# Tuning a nanobody against a RidA family protein

Target, a RidA family protein from Parvibaculaceae: MAREKDCRHFFGDTEKAIGFSQVVKAGNVLYVSGVLAVDENLQVVGEGDMTAQVAQVYANLGRILSANGASFQDVVKETVFATDLAALAGALAPRKAAFDADGAYVPASTMVQITGLFLPGAMIEVEMIAHLEG

Starting nanobody (VHH): EVQLVESGGGLVQPGGSLRLSCTTSTSLNNFALLGWYRQAPGKQRELVASIFGRSFEVYADSMKGRFTISRDNARNTVFLEMNNLTTEDTAVYYCNAGRLTDSWTSVQYWGQGTQVTVSS

A model of the two together, with the target as the first chain:
């Protein structure tokens, strides 16, 4: 049986030409592409400041989840990519605050160190899987 | 109010080159996306090239290698350099800019267009 999927973008044509969807909904599951610490002009914020970047990434994730009918309560899995895992370990308070604000239990979580991210100055990227209530 | 003004279109012979310019009324850094689309008679508007973020250049497959997008932040100007033009490149070319609102919905802006005609 072929799986129906709903591929969502912010701008459409440019993201399609790059080759990604911002969010894919398949059934009641949302697959959220990795989110970087960027503002609304896609400019990296908080360079050199992992706590600021964690705060920005989770604020961005909250906006994306909300726009797709979800909240942090629906998130079952996250994967966190960081350029400096020791810095990340000391910077997780904004992540906990984001989940606490929605009254959410923390999800299954993977946190790993990598050599670099797509945009210069980005230190963290987070992707998520959310399950919508039927 | 954001304004985009294109220039540089015109008539050119096959194999020729043109450089299109788009001047914005505000800093280019106020946009998440800057680009060029085109619309040939009887066809839908299609992406030609885009700058995503500050510097990530994106090209439609058919334009890759022939067209180059660039930006000059000091002059608030986006360029499209078009080389080795063919009659199939005849279209109205539109400047495009985009940003996200505070709620992360997209807003896009369009110029009025500049005609490029490639013929013998």
């Amino acid at each position: 049986m072929a799986r129906e999927k709903d591929c969502r973008h912010f701008f459409g044509d440019t993201e399609k030409a790059i080759g990604f969807s911002q969010v894919v909904k398949a059934g009641n599951v949302l697959y959220v592409s990795g989110v970087l610490a960027v503002d609304e002009n896609l400019q990296v914020v908080g360079e050199g400041d992992m706590t600021a970047q964690v705060a920005q990434v989770y604020a961005n994730l909250g906006r994306i989840l909300s726009a797709n009918g979800a909240s942090f309560q629906d998130v079952v899995k996250e994967t966190v990519f960081a350029t400096d895992l020791a810095a990340l370990a000391g910077a997780l308070a904004p992540r906990k605050a984001a989940f606490d604000a929605d009254g959410a239990y923390v999800p299954a979580s993977t946190m790993v160190q990598i050599t670099g991210l797509f945009l210069p100055g980005a230190m963290i990227e987070v992707e998520m899987i959310a399950h919508l209530e039927g | 109010e954001v304004q985009l003004v294109e220039s540089g279109g015109g008539l050119v012979q096959p194999g020729g080159s043109l450089r299109l310019s788009c001047t914005t009324s505000t800093s280019l850094n106020n946009f998440a996306l800057l680009g060029w689309y085109r619309q040939a008679p009887g066809k839908q508007r299609e992406l030609v090239a885009s700058i995503f973020g500050r510097s990530f250049e994106v090209y439609a497959d058919s334009m890759k290698g022939r067209f180059t997008i660039s930006r000059d932040n000091a002059r608030n100007t986006v360029f499209l350099e078009m080389n080795n033009l063919t009659t199939e490149d005849t279209a109205v070319y539109y400047c495009n800019a985009g940003r996200l609102t505070d709620s992360w919905t997209s807003v896009q802006y369009w110029g009025q267009g500049t005609q490029v005609t490639v013929s013998s």

The site spans several target loops and helices. The binder's CDR1 rests on target F11, T14, N41 and L42, while framework Y37 and L47 meet target D13. CDR2 covers the helical stretch from target T14 to I18 and reaches L42, Q43 and F118. CDR3 lies across target F10, F11 and E40 and extends to the helix bearing N60, R63 and I64. Numbering is sequential along each chain and follows no antibody scheme.

Every structure and binding effect here is computed, not measured. Each variant adds replacements to the parent sequence, the best design so far. Residues belong to the binder unless identified as the target's.

## 1. V58->W + R99->L + L100->R + S106->E

V58 rests on target A17 and I18, and R99 is peripheral. L100 sits against target F10, F11 and E40, sharing a backbone hydrogen bond with the last. S106 touches target F11 and hydrogen-bonds to the backbone of target F10.

Predicted affinity decreases sharply, and the parent sequence stays. No reliable pose emerges. Placing two charges beside the target's phenylalanines may be costly, though the bulky tryptophan could also contribute.

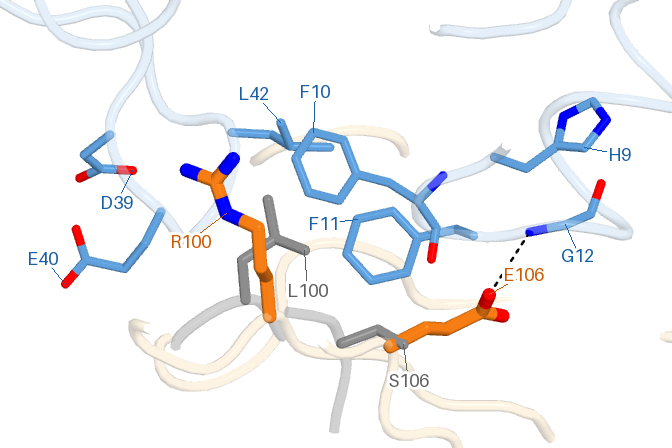
L100->R + S106->E near target F10, F11 and E40, with old side chains gray, new ones orange and target residues blue. Only one of the repeated predictions is pictured each time, with dashes for its possible hydrogen bonds; only those that persist from model to model count as bonds in the text.

## 2. N30->Y + L33->F + L100->F + T101->S

L33 contacts target F11 and T14, and L100 shares that phenylalanine. N30 and T101 only graze target N41 and E40, respectively.

This variant is predicted to bind far worse and cannot be placed with confidence. Two new rings around target F11 may crowd a space that accommodates leucines.

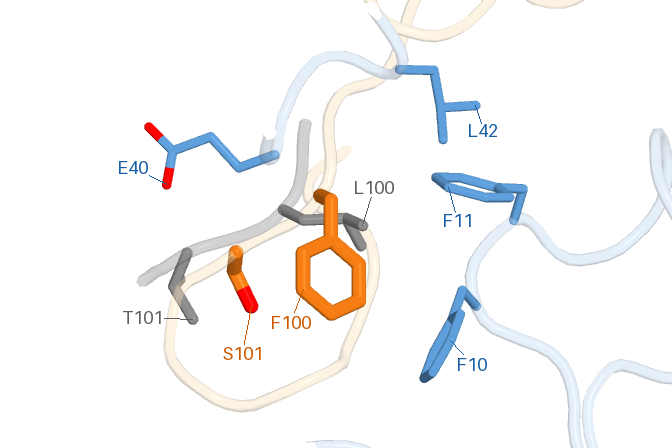
L100->F + T101->S beside target F10, F11, E40 and L42.

## 3. N29->L + F31->R + G98->M + D102->K

N29 and F31 skim target N41, and G98 skims target F11. D102 lies near the like-charged target E40 and has a backbone hydrogen bond with target R63.

The predicted effect is strongly negative. R31 and M98 now press on target N41 and F11, respectively, but the bond to target R63 disappears and A32 loses its packing against target F11, N41 and L42. The longer side chains may displace CDR1, outweighing any relief of charge repulsion.

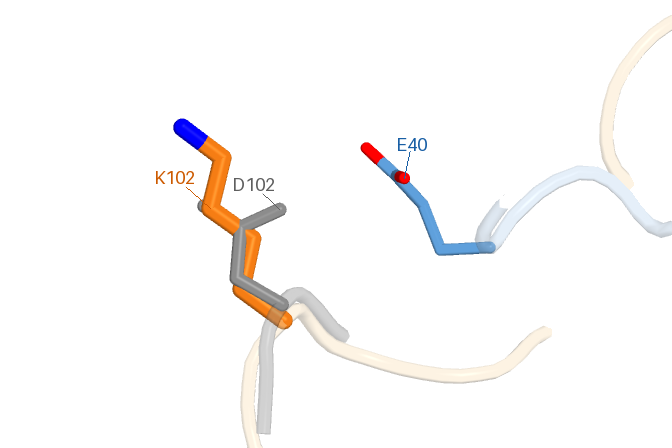
D102->K next to target E40.

## 4. L33->I + V58->P + G98->L

L33 leans on target F11 and T14, V58 covers target A17 and I18, and G98 scarcely reaches target F11.

The combination underperforms badly in silico, leaving no trustworthy pose. Proline removes a backbone NH and may disturb the strand at 58, while leucine may need more room than position 98 offers.

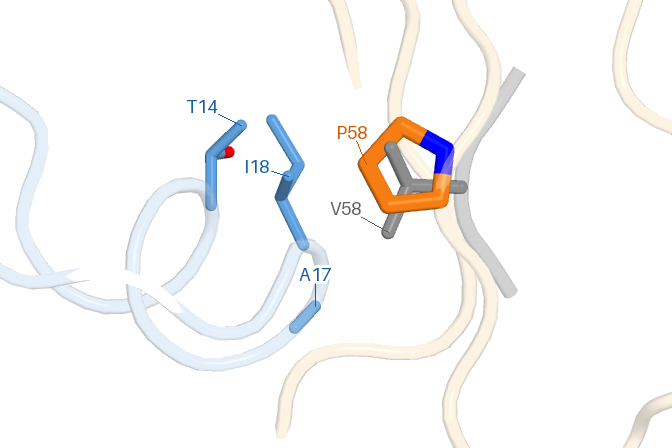
V58->P alongside target T14, A17 and I18.

## 5. G53->A + F56->L + W104->F + S106->A

G53 brushes target L42 and Q43, and F56 lies on target I18 and F118. W104 contacts target F10, N60, R63 and I64, while S106 hydrogen-bonds to the backbone of target F10.

Predicted affinity increases, and this becomes the parent sequence. A53 gains packing against target L42, and the smaller L56 and F104 keep their predecessors' partners. A106 gives up the serine's hydrogen bond but stays on target F11. A neater hydrophobic fit is plausible, although no single replacement can be credited.

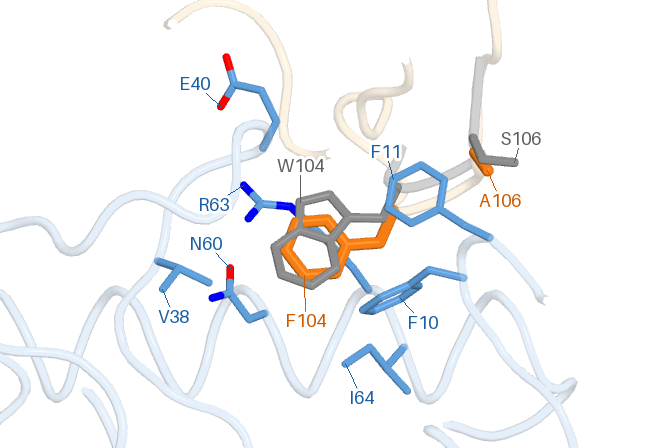
W104->F + S106->A among target F10, F11, N60, R63 and I64.

## 6. F31->Y + V107->S

Both residues sit at the margin, F31 near target N41 and Q43, and V107 near target F11.

The pair is expected to hurt binding and is dropped. Both new side chains remain marginal, while D102 loses its backbone hydrogen bond with target R63. The local contacts do not explain that indirect change.

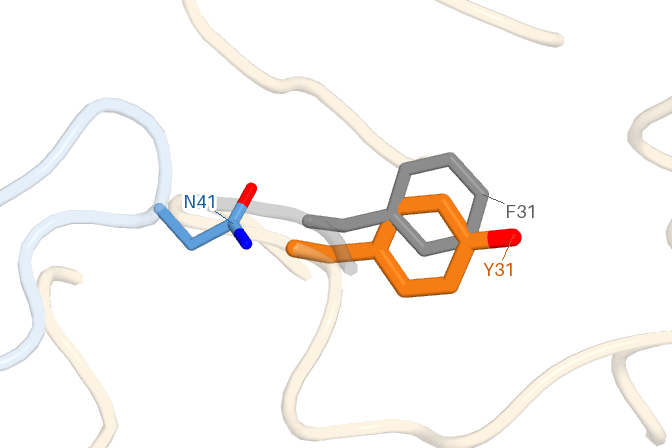
F31->Y close to target N41.

## 7. L33->F + S50->V + R54->Q

L33 touches target F11 and T14. S50 hydrogen-bonds to target T14, and R54 to target Q43.

A large decrease in predicted affinity follows. V50 and Q54 still touch their partners but form neither hydrogen bond, and F33 keeps only target F11. Y37 also loses its hydrogen bond to target D13. New contacts elsewhere, including a backbone bond between A106 and target F10, apparently cannot offset the disrupted polar contacts.

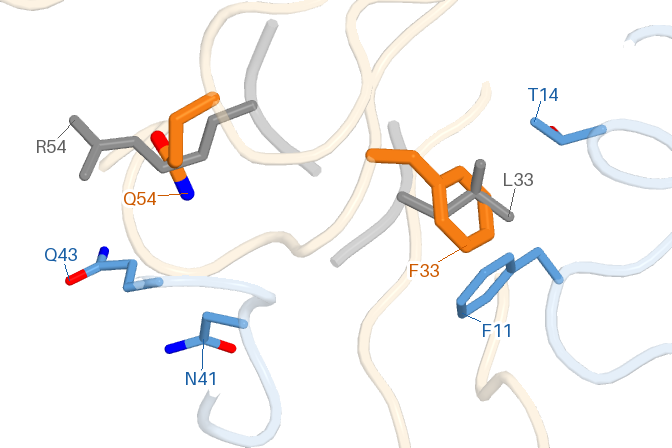
L33->F + R54->Q with target F11, T14, N41 and Q43.

## 8. F52->S + L100->V + F104->R

F52 nestles among target F11, T14, E15, I18 and L42. L100 and F104 both contact target F10, with F104 also lying against target R63.

In silico, the variant falls far below the parent sequence, and its pose is uncertain. Serine probably leaves a gap where the ring was, and arginine may be repelled by target R63.

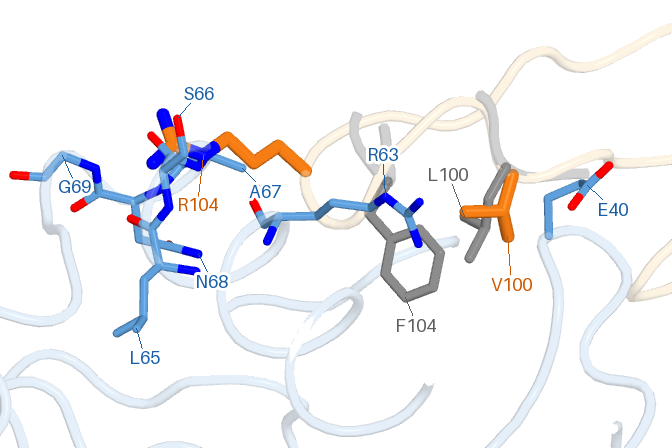
F104->R + L100->V, overlaid on the parent's pose, near target E40, R63 and A67.

## 9. A53->G + L56->P + L100->Y

A53 meets target L42, L56 meets target I18 and F118, and L100 meets target F10, F11 and E40.

Binding is predicted to be much worse. Without a dependable pose, the cause is conjecture: glycine and proline could reshape CDR2, and tyrosine could be too large at 100.

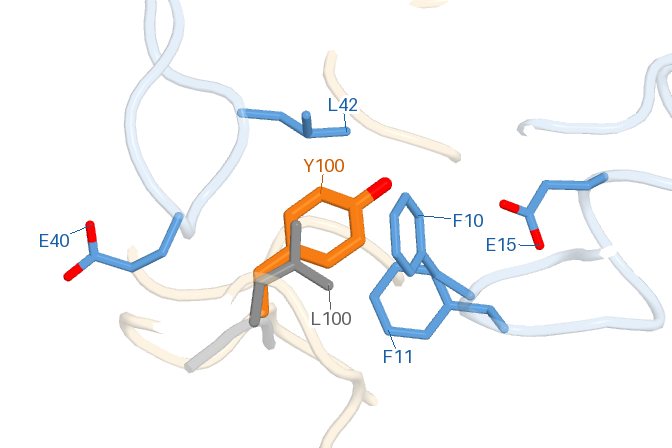
L100->Y amid target F10, F11, E40 and L42.

## 10. A32->S + D102->E + S103->T

A32 fits against target F11, N41 and L42. D102 has its backbone bond with target R63, and S103 lightly touches target R63 and A67.

Here the predicted effect is negative. S32 loses target F11, T103 has no lasting contact, and E102 keeps the backbone bond. Despite some gains elsewhere, hydrogen bonds from R54 to target Q43 and from L100 to target E40 vanish. A hydroxyl at 32 may suit its largely nonpolar surroundings poorly.

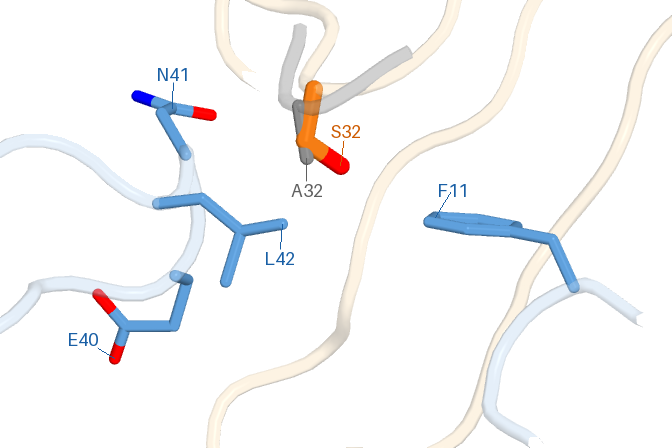
A32->S facing target F11, E40, N41 and L42.

## 11. A53->F + R99->K + A106->Y

A53 and A106 rest on target L42 and F11, respectively. R99 only brushes target F11, E40 and N41.

Predicted affinity drops steeply, with no convincing bound arrangement. Aromatic rings probably overfill one or both of the spaces that held a methyl group.

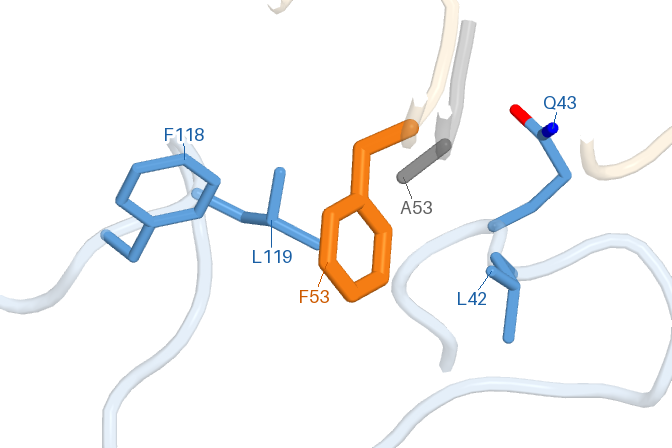
A53->F near target L42, Q43, F118 and L119.

## 12. L33->P + F52->L

L33 and F52 both contact target F11 and T14, and F52 also reaches target E15, I18 and L42.

These replacements are expected to hurt binding severely. The complex cannot be modelled reliably, but proline may distort the end of CDR1, and leucine may not reproduce the ring's broad surface.

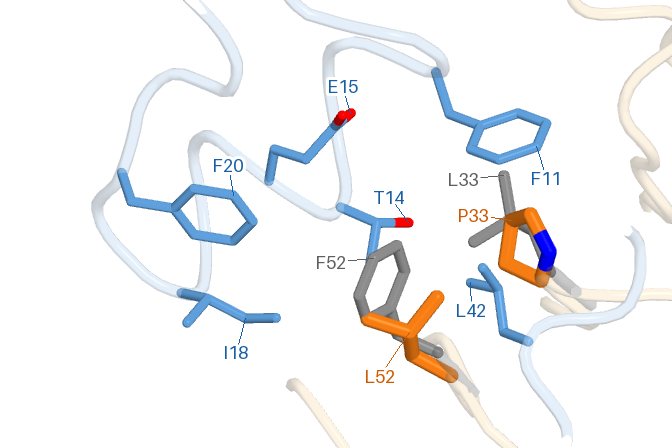
F52->L + L33->P beside target F11, T14, I18 and L42.

## 13. A32->Y + L33->D + R54->L + R99->T

A32 and L33 both lie against target F11, R54 hydrogen-bonds to target Q43, and R99 makes only glancing contact.

The variant underperforms in silico by a wide margin and has no well-defined pose. Crowding at 32 and the cost of burying a carboxylate at 33 are both plausible causes.

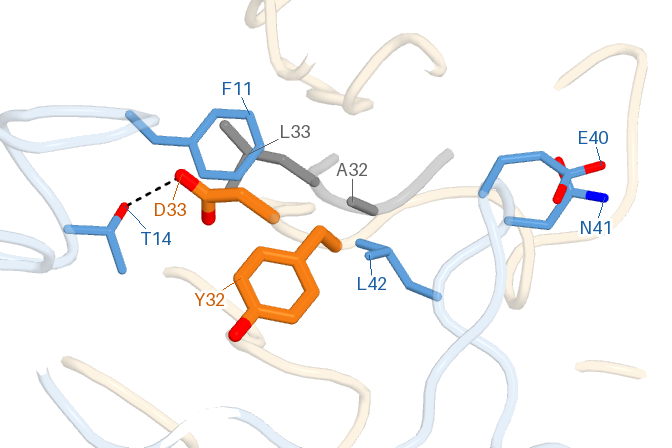
A32->Y + L33->D around target F11, T14, N41 and L42.

## 14. L33->F + S103->D + F104->L + V107->I

L33 spans target F11 and T14, while F104 spans target F10, N60, R63 and I64. S103 and V107 hardly engage the target.

Much worse binding is predicted. F33 loses target T14, L104 loses target N60, and neither D103 nor I107 holds a contact. S50 and V58 also lose packing on target T14. As in variant 7, a ring at 33 may push the binder away from this helix.

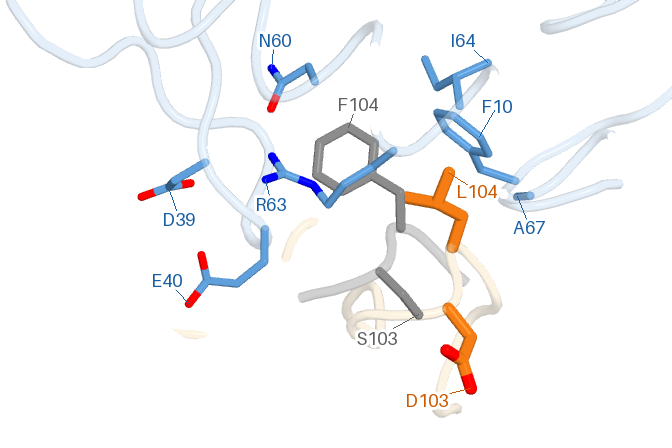
F104->L + S103->D with target F10, N60, R63, I64 and A67.

## 15. L100->I + A106->V

L100 combines packing on target F10 and F11 with its backbone bond to target E40. A106 touches target F11.

Though the chemistry changes little, the predicted effect is strongly negative. I100 reaches target L42 and V106 adds target F10, but the backbone bonds with target E40 and R63 both disappear. Branching next to the backbone may shift CDR3, a cost that extra hydrophobic contacts need not repay.

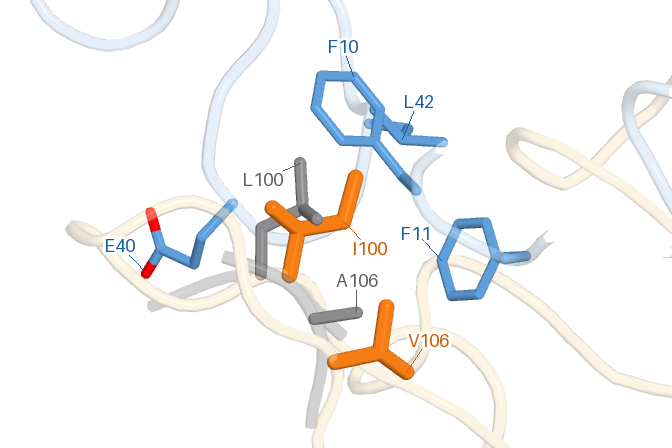
L100->I + A106->V against target F10, F11, E40 and L42.

## 16. R99->G + L100->D

R99 sits at the edge of the interface, while L100 lies directly on target F10, F11 and E40.

Predicted affinity decreases greatly, so variant 5 remains the parent sequence. No credible pose is found. Aspartate would trade hydrophobic packing for a like charge near target E40, and glycine may loosen the loop.

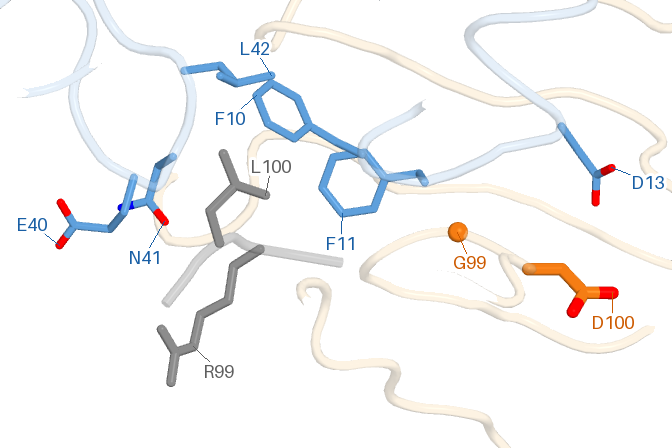
L100->D + R99->G, overlaid on the parent's pose, near target F10, F11, E40 and N41.

## 17. L33->V + S55->I

L33 contacts target F11 and T14, whereas S55 only just reaches target L119.

This pair outperforms the parent sequence in silico and is carried forward. V33 keeps both partners, and I55 settles against target L119. R54 now hydrogen-bonds to the backbone of target N41 and L42, and R99 to target N41, although F52 and V58 lose some packing. Covering target L119, a smaller residue at 33, or both may account for the gain.

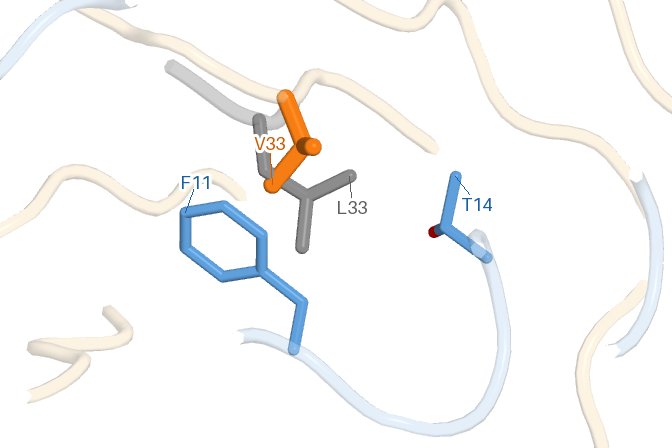
L33->V next to target F11 and T14.

## 18. R54->S + D102->E + Q108->E

R54 bonds to the backbone of target N41 and L42 and leans on target Q43. D102 lies near target E40 while bonding with target R63, and Q108 grazes target F11.

The variant is predicted to bind better and becomes the parent sequence. S54 hydrogen-bonds to target Q43, and E108 remains peripheral. E102 keeps the backbone bond with target R63, and its charge no longer sits close to target E40. Reduced repulsion may help, but D102->E also appears in the underperforming variant 10, so it does not guarantee a gain.

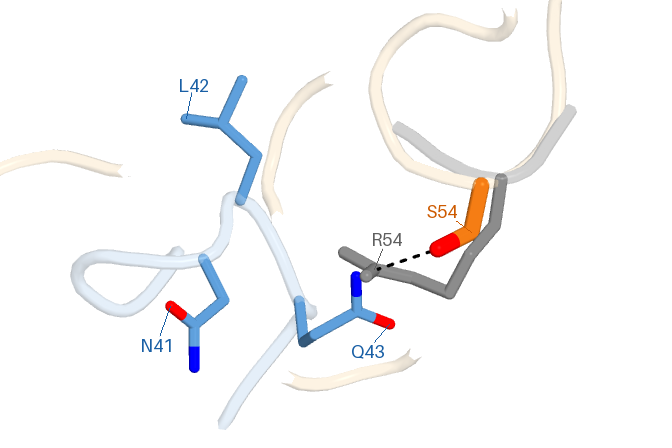
R54->S beside target N41, L42 and Q43.

## What the predictions favor

Variant 18 is the best design overall and is predicted to bind far better than the start, with a confidently modelled interface. It carries L33->V + G53->A + R54->S + S55->I + F56->L + D102->E + W104->F + S106->A + Q108->E.

Final sequence: EVQLVESGGGLVQPGGSLRLSCTTSTSLNNFAVLGWYRQAPGKQRELVASIFASILEVYADSMKGRFTISRDNARNTVFLEMNNLTTEDTAVYYCNAGRLTESFTAVEYWGQGTQVTVSS

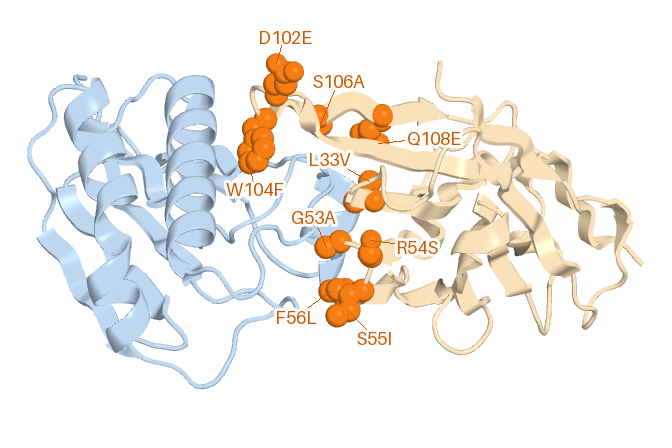
The whole final complex, with the target pale blue, the binder pale orange and side chains that differ from the start as orange spheres.

Because replacements always come in groups, preferences at single positions are inferences. Around target F10 and F11, the predictions favor compact nonpolar residues at 32, 33 and 106, and leucine at 100 with its backbone bond to target E40. Phenylalanine suits 52, between target T14, I18 and L42, and 104, against the helix bearing target R63. A53, I55, L56 and V58 extend the hydrophobic surface over target L42, L119, F118 and I18.

The favored polar contacts link Y37 to target D13, S50 to target T14, S54 to target Q43, R99 to target N41 and, through a backbone bond, E102 to target R63.

The predictions disfavor variants with aromatic rings at 32, 33, 53 or 106, prolines at 33, 56 or 58, charges at 33, 104 or 106, or any tested replacement of F52 or L100. This target appears to favor closely fitted hydrophobic side chains that leave the CDR3 backbone bonds in place.